Biochemist: A tryptophan sits among a cluster of arginines at this site on Cse2/CasB, a type I-E CRISPR-associated protein from Streptomyces.

The target sequence is: MSPGPEQPDPVPERVRSVAHTMLSSTHGRWSLARNRPALRRDLPPSEPALWMTLDLYRLHPEEAALDTPVFTRAATAVTAAAQLWARAGITHRATSPDHDTTLGAALARASRTSPSIQERFTRLLQSSTLDEIRTVLRPLLHQLPAGSRLDVSALAADFYTLQSPAGSRTVRQDWARAYTGTKARSRRTPTSESAHGKADPA

The starting minibinder is: SDLEPLDEEEFEEAQDAIDATFNRKAREIKADHRRELAEAGGEESRGEVERRFERRSDVLLRKLDRDFERARERHQIYLRQ

Structure prediction before any mutation:
């Protein structure tokens, strides 16, 4: 039954796509904005009333029709990301080749002006369940500077993946790599005098 | 220029107020849209009604973004203290 080894798991990519459409299209933005008060209430992301409010049965038709555990996981992931977006009041910005807007990168940039971020990020990496991760993330997202950009759709895909033990380890490793890599690049972008001497030649 | 800090409770209250204003104006836009569609006489007229709804929706959504960004700036001022 397995496709070839180069085929990705399609569900995280559909979760990302659904979340991006909700956060970027005019219709999606309108719907999210109207439902922001419900998203800011203290309800679990597994609440079916929120899934109905976000129209997730229509947006994930293959998962909803064919595999209830997979739909539950996908709907919970999108809802959890939307709840954080609503509570933090942050701007969604998809990652592009020129801008790393992943969670680890965004937090690393913020750590330059908020030293407590590194300790809280370490605590985030030690968290294992979606509920624990969301609890630690909420104050972290408040520490992002005004105007900060975060790929909330990528975060939704991460929330899907981390709902399994192996996936949780992979997601947290990816966040850590992005954080560390971004901090290393910041140290290599000094004043003009030393930048050329530190380059990694071929 | 008038960016006073917002603590956690004030930030939540500001977000609630922004959401309430958005939803009140959104209901007005939806009501106007329904009325204008009911009054449209043909395909060209319905197209104009839909474009007007889309323009008003976009304007309101941009205002919402600006309002939240300003509230975040005020909350960041508090967090830096």

How do they meet?

Structural biologist: The binder's two helices flank that tryptophan, target W30. Helix 1 also faces target R34, R36 and R40, while helix 2 runs past target R29 toward the loops around G89 and A146. These structures are computed rather than measured, so every effect on binding is a prediction.

Biochemist: The start is our baseline. Binder D19 pairs with target R36 and R40, binder D65 with target R29, and binder Q76 hydrogen-bonds to the target backbone at H142 and L144. What does D19->Q/D65->K/Q76->L do?

Structural biologist: Predicted affinity falls sharply. Binder Q19 bonds to the backbone of target A33, but K65 and L76 only graze the target. Losing those salt bridges and hydrogen bonds probably matters, though no mutation can be singled out.

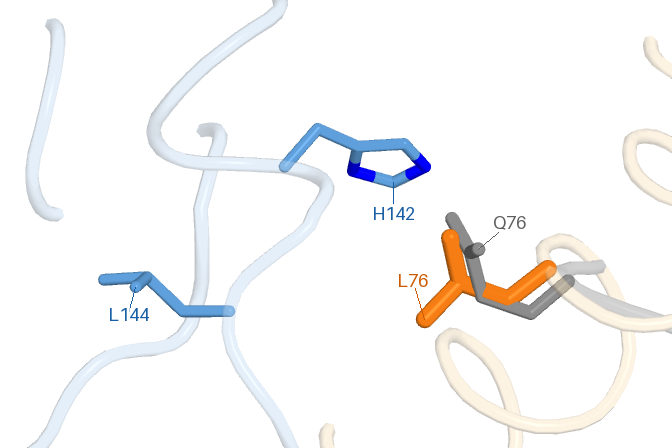
Q76->L is shown with the old binder overlaid on the new pose, the old side chain gray, the new orange, and target H142 and L144 blue. The close-ups each come from a single predicted structure, whose polar contacts are dashed; the discussion ignores those that don't recur across predictions.

Biochemist: And N23->L/D65->E? Binder N23 brushes target A33, R34 and P37, and D65 has its salt bridge.

Structural biologist: The predicted effect is positive, and this mutant becomes the baseline. L23 rests against target R34, and E65 still pairs with target R29. Added packing or the longer acid could be responsible.

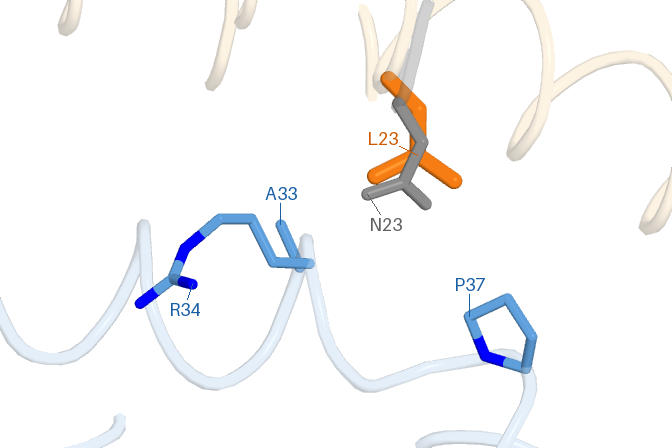
N23->L is shown beside target A33, R34 and P37.

Biochemist: Binder E69 now pairs with target R149 and bonds to the backbone of target G147. What about E69->V?

Structural biologist: Predicted affinity is about level, so E69 stays. Valine lies against target A146 and G147, suggesting the polar contacts are dispensable or that packing offsets their loss.

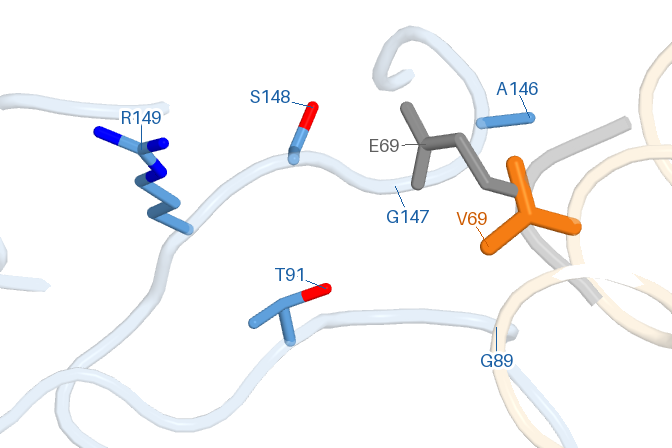
E69->V appears with target G89, T91 and A146 through R149.

Biochemist: Binder F68 leans on target R36 and G89. How does F68->I fare?

Structural biologist: It is expected to help and joins the baseline. Isoleucine touches the same residues, while binder Q15 gains a bond to the backbone of target R87 and binder L60 meets target W30. Perhaps the smaller side chain lets the helices settle better.

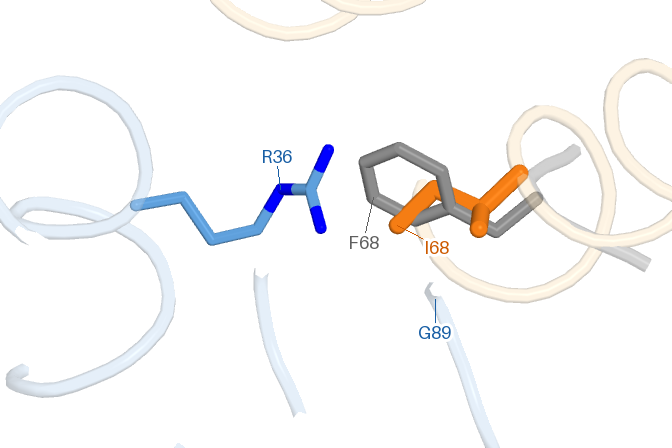
F68->I is drawn against target R36 and G89.

Biochemist: What about D58->W/I68->K, changing that isoleucine and a binder aspartate paired with target R29?

Structural biologist: This mutant is inferior by the score. W58 finds no lasting contact, and K68 puts a positive charge beside target R36. Repulsion, the lost salt bridge or both could explain it.

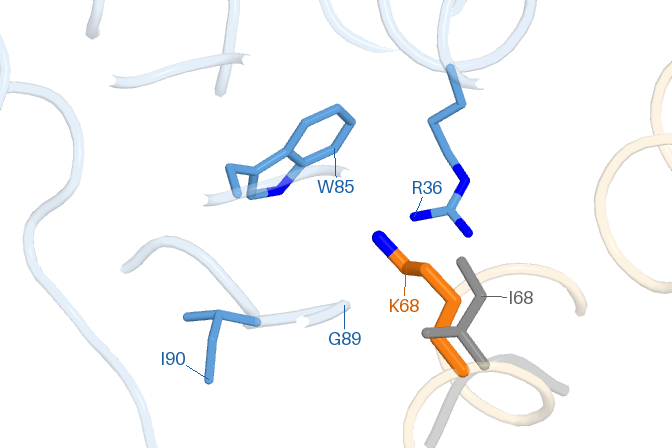
I68->K is shown among target R36, W85, G89 and I90.

Biochemist: Binder R72 bonds to the target backbone at A88, L144 and P145, while binder D19 and E65 hold their arginines. What happens with D19->Q/E65->S/R72->W?

Structural biologist: The predicted effect is strongly negative. Q19 again bonds to target A33, S65 has no stable partner, and W72 lies against target H142 and A146. Three polar anchors go together, which likely explains the drop but leaves their shares unknown.

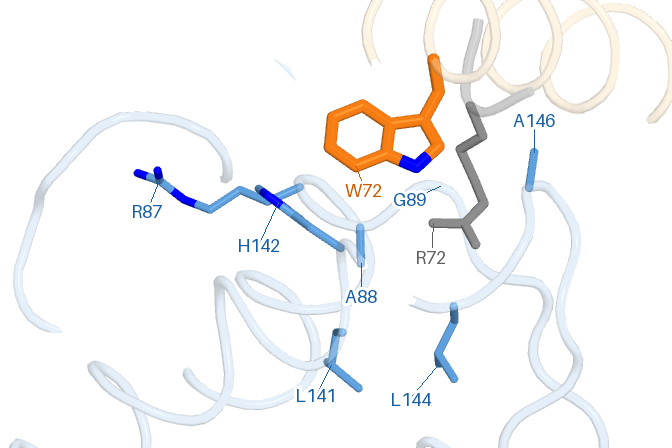
R72->W appears with target residues including A88, H142, L144 and A146.

Biochemist: And E12->D/E69->F/Q76->F? Binder E12 pairs with target R40, binder E69 touches target A146 and G147, and binder Q76 bonds to the target backbone from H142 to L144.

Structural biologist: Predicted affinity falls. D12 keeps its backbone bond to target R40 but loses the salt bridge. F69 meets target P145 and A146, and F76 meets target Q143. I suspect position 76, since a phenyl ring cannot replace an amide's hydrogen bonds, but that mutation isn't isolated.

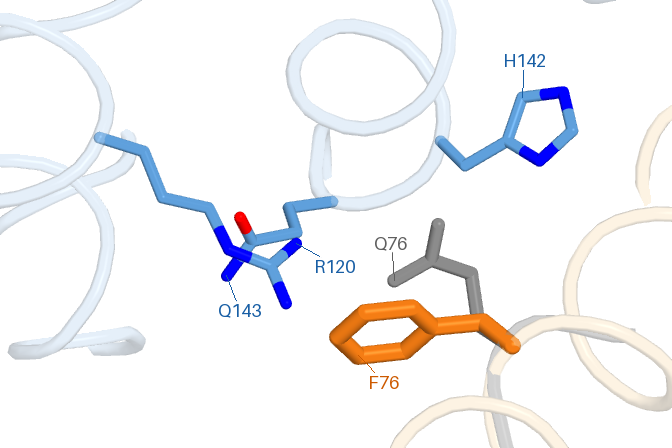
Q76->F is shown near target R120, H142 and Q143, with the old binder overlaid on the new pose.

Biochemist: Binder D16 pairs with target R40, binder L64 touches target A33, and binder I68 meets target R36 and G89. What of D16->G/L64->Y/I68->V?

Structural biologist: The combination is expected to hurt. Y64 adds a hydrogen bond to target R36 and V68 keeps both partners, but G16 hardly reaches target R40. Glycine removes a salt bridge and may loosen the helix, though the other mutations could contribute.

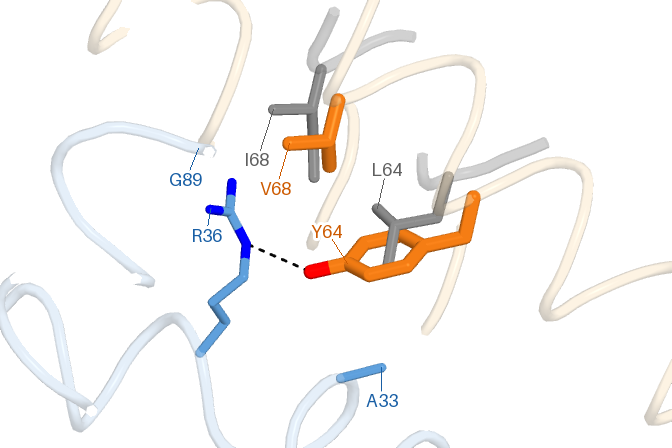
L64->Y/I68->V is drawn with target A33, R36 and G89.

Biochemist: How about D19->L/K30->L? Binder D19 bridges two target arginines, and binder K30 rests on target W30.

Structural biologist: The predicted effect is negative. L30 still touches target W30, and L19 sits against target R36 and P37 without either salt bridge. Packing alone seems a poor substitute for the charge at 19.

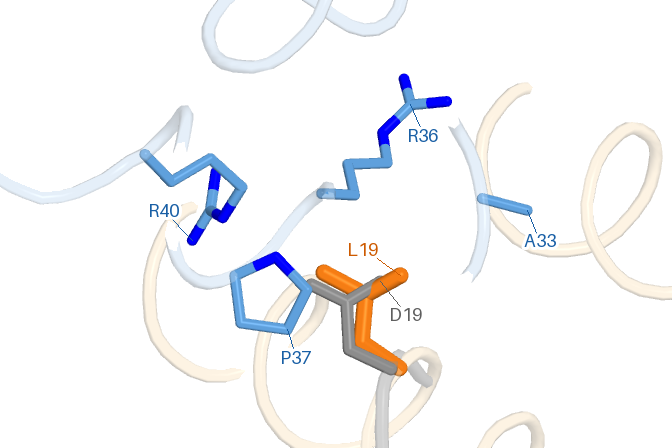
D19->L is shown facing target A33, R36, P37 and R40.

Biochemist: What does E12->K do, given binder E12's salt bridge and backbone bond to target R40?

Structural biologist: Predicted affinity is essentially unchanged, and the baseline stands. K12 keeps only the backbone bond, so this salt bridge appears dispensable, perhaps because binder D16 and D19 already engage that arginine.

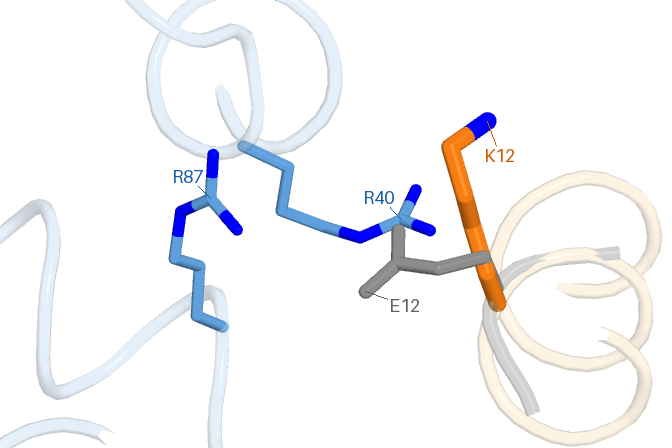
E12->K appears beside target R40 and R87.

Biochemist: Binder Q15 bonds to target R36 and the R87 backbone, and binder F22 covers target W30, A33 and R34. What about Q15->I/F22->Y?

Structural biologist: By the score, it is inferior. I15 touches only target R40, and Y22 only target A33. Either the missing hydrogen bonds or the reduced aromatic packing could account for that.

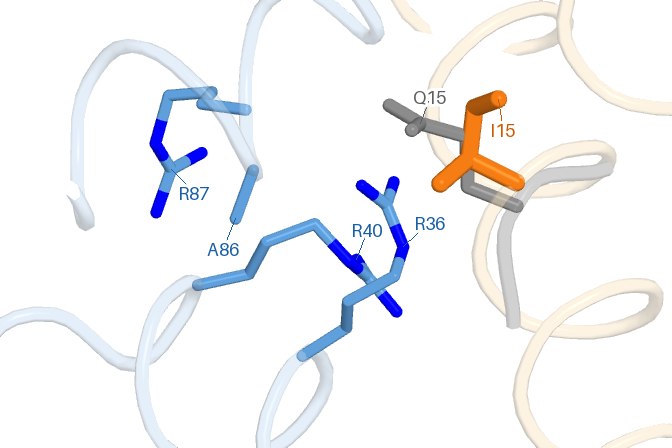
Q15->I is drawn with target R36, R40, A86 and R87.

Biochemist: And Q15->D/D19->Y/I29->F? That changes the same glutamine, the bridging aspartate, and a binder isoleucine lying on target W30.

Structural biologist: It is expected to hurt badly. D15 pairs with target R36 and R40, Y19 bonds to the target backbone at A33 and R34, and F29 stays on target W30. Binder F22 and L64 each lose some packing. Possibly an acid at 15 cannot replace one at 19, or the larger rings disturb the fit.

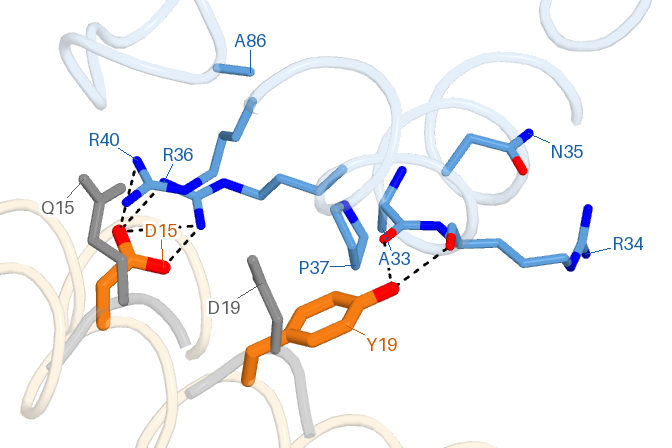
Q15->D/D19->Y is shown with target A33 through P37, R40 and A86.

Biochemist: Binder L23 touches target R34, while binder K30 and S57 touch target W30. How does L23->N/K30->E/S57->A compare?

Structural biologist: Predicted affinity rises, making this the baseline. N23 hydrogen-bonds to target R34, and A57 stays against target W30. E30 pairs with that arginine and hydrogen-bonds to the tryptophan. The charge reversal is a plausible cause, though it isn't isolated. Leucine at 23 is apparently not required.

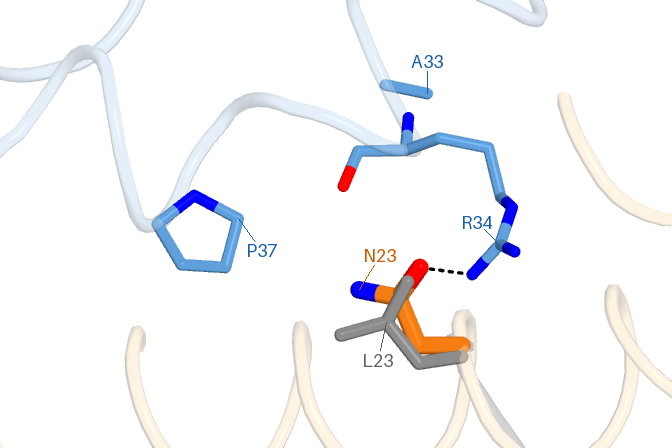
L23->N appears next to target A33, R34 and P37.

Biochemist: What about N23->D/F53->W/E69->L? Binder N23 bonds to target R34, binder F53 touches target H27 and W30, and binder E69 bonds to target G147.

Structural biologist: The predicted effect is roughly neutral, so none is kept. D23 forms a salt bridge with target R34, W53 also reaches target T26, and L69 meets target A146. These gains may merely offset losses, including binder E50's bond to target H27.

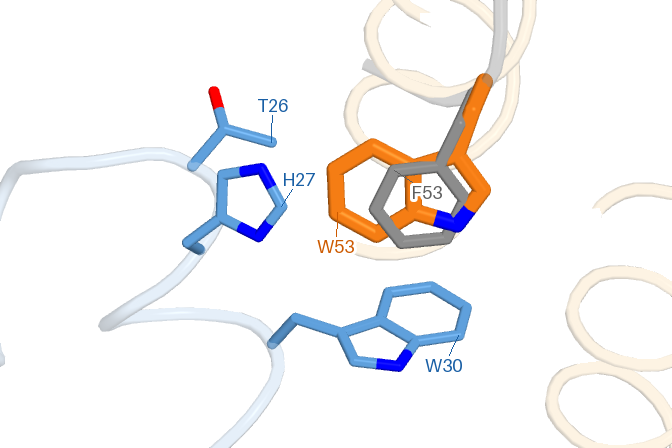
F53->W is shown against target T26, H27 and W30.

Biochemist: And E54->L/D58->E/Q76->N? Binder E54 touches target T26, binder D58 pairs with target R29, and binder Q76 bonds to the target backbone at H142 and L144.

Structural biologist: Predicted affinity holds about steady, and the baseline stays. L54 touches target T26 and H27, E58 keeps the salt bridge and bonds to target T26, and N76 adds a backbone bond at target A146. Preserving the acid and amide probably preserves their roles.

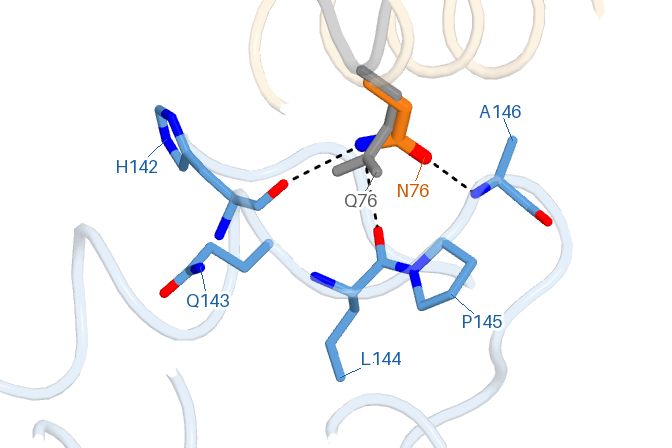
Q76->N is drawn alongside target H142 through A146.

Biochemist: Which design ranks highest overall?

Structural biologist: The one carrying K30->E/S57->A/D65->E/F68->I, with position 23 back at asparagine. It is far superior to the start by the score, and its interface is predicted with confidence.

Its sequence is: SDLEPLDEEEFEEAQDAIDATFNRKAREIEADHRRELAEAGGEESRGEVERRFERRADVLLRKLERDIERARERHQIYLRQ

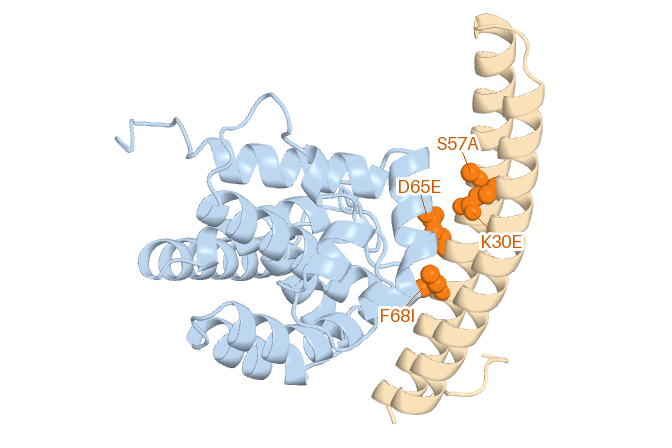
The final complex is shown with the target pale blue, the binder pale orange, and side chains that differ from the start as orange spheres.

Biochemist: So what does this target want from a binder?

Structural biologist: The predictions favor acids facing its arginines: binder D19 for target R36 and R40, binder D16 for target R40, binder E30 for target R34, and acids at binder 58 and 65 for target R29. Every mutant lacking D19 is predicted to bind more weakly, although each carries other mutations.

They also favor nonpolar packing around target W30 and A33, from binder F22, I29, A57, L61 and L64, and isoleucine over phenylalanine at 68, the only gain traced to one mutation. Binder Q15, R72 and an amide at 76 supply hydrogen bonds to the target backbone, while positions 12 and 69 look tolerant. The predictions argue against lysine at 65 or 68, glycine at 16, and trading the polar anchors for hydrophobic side chains, though those warnings all rest on combined mutations.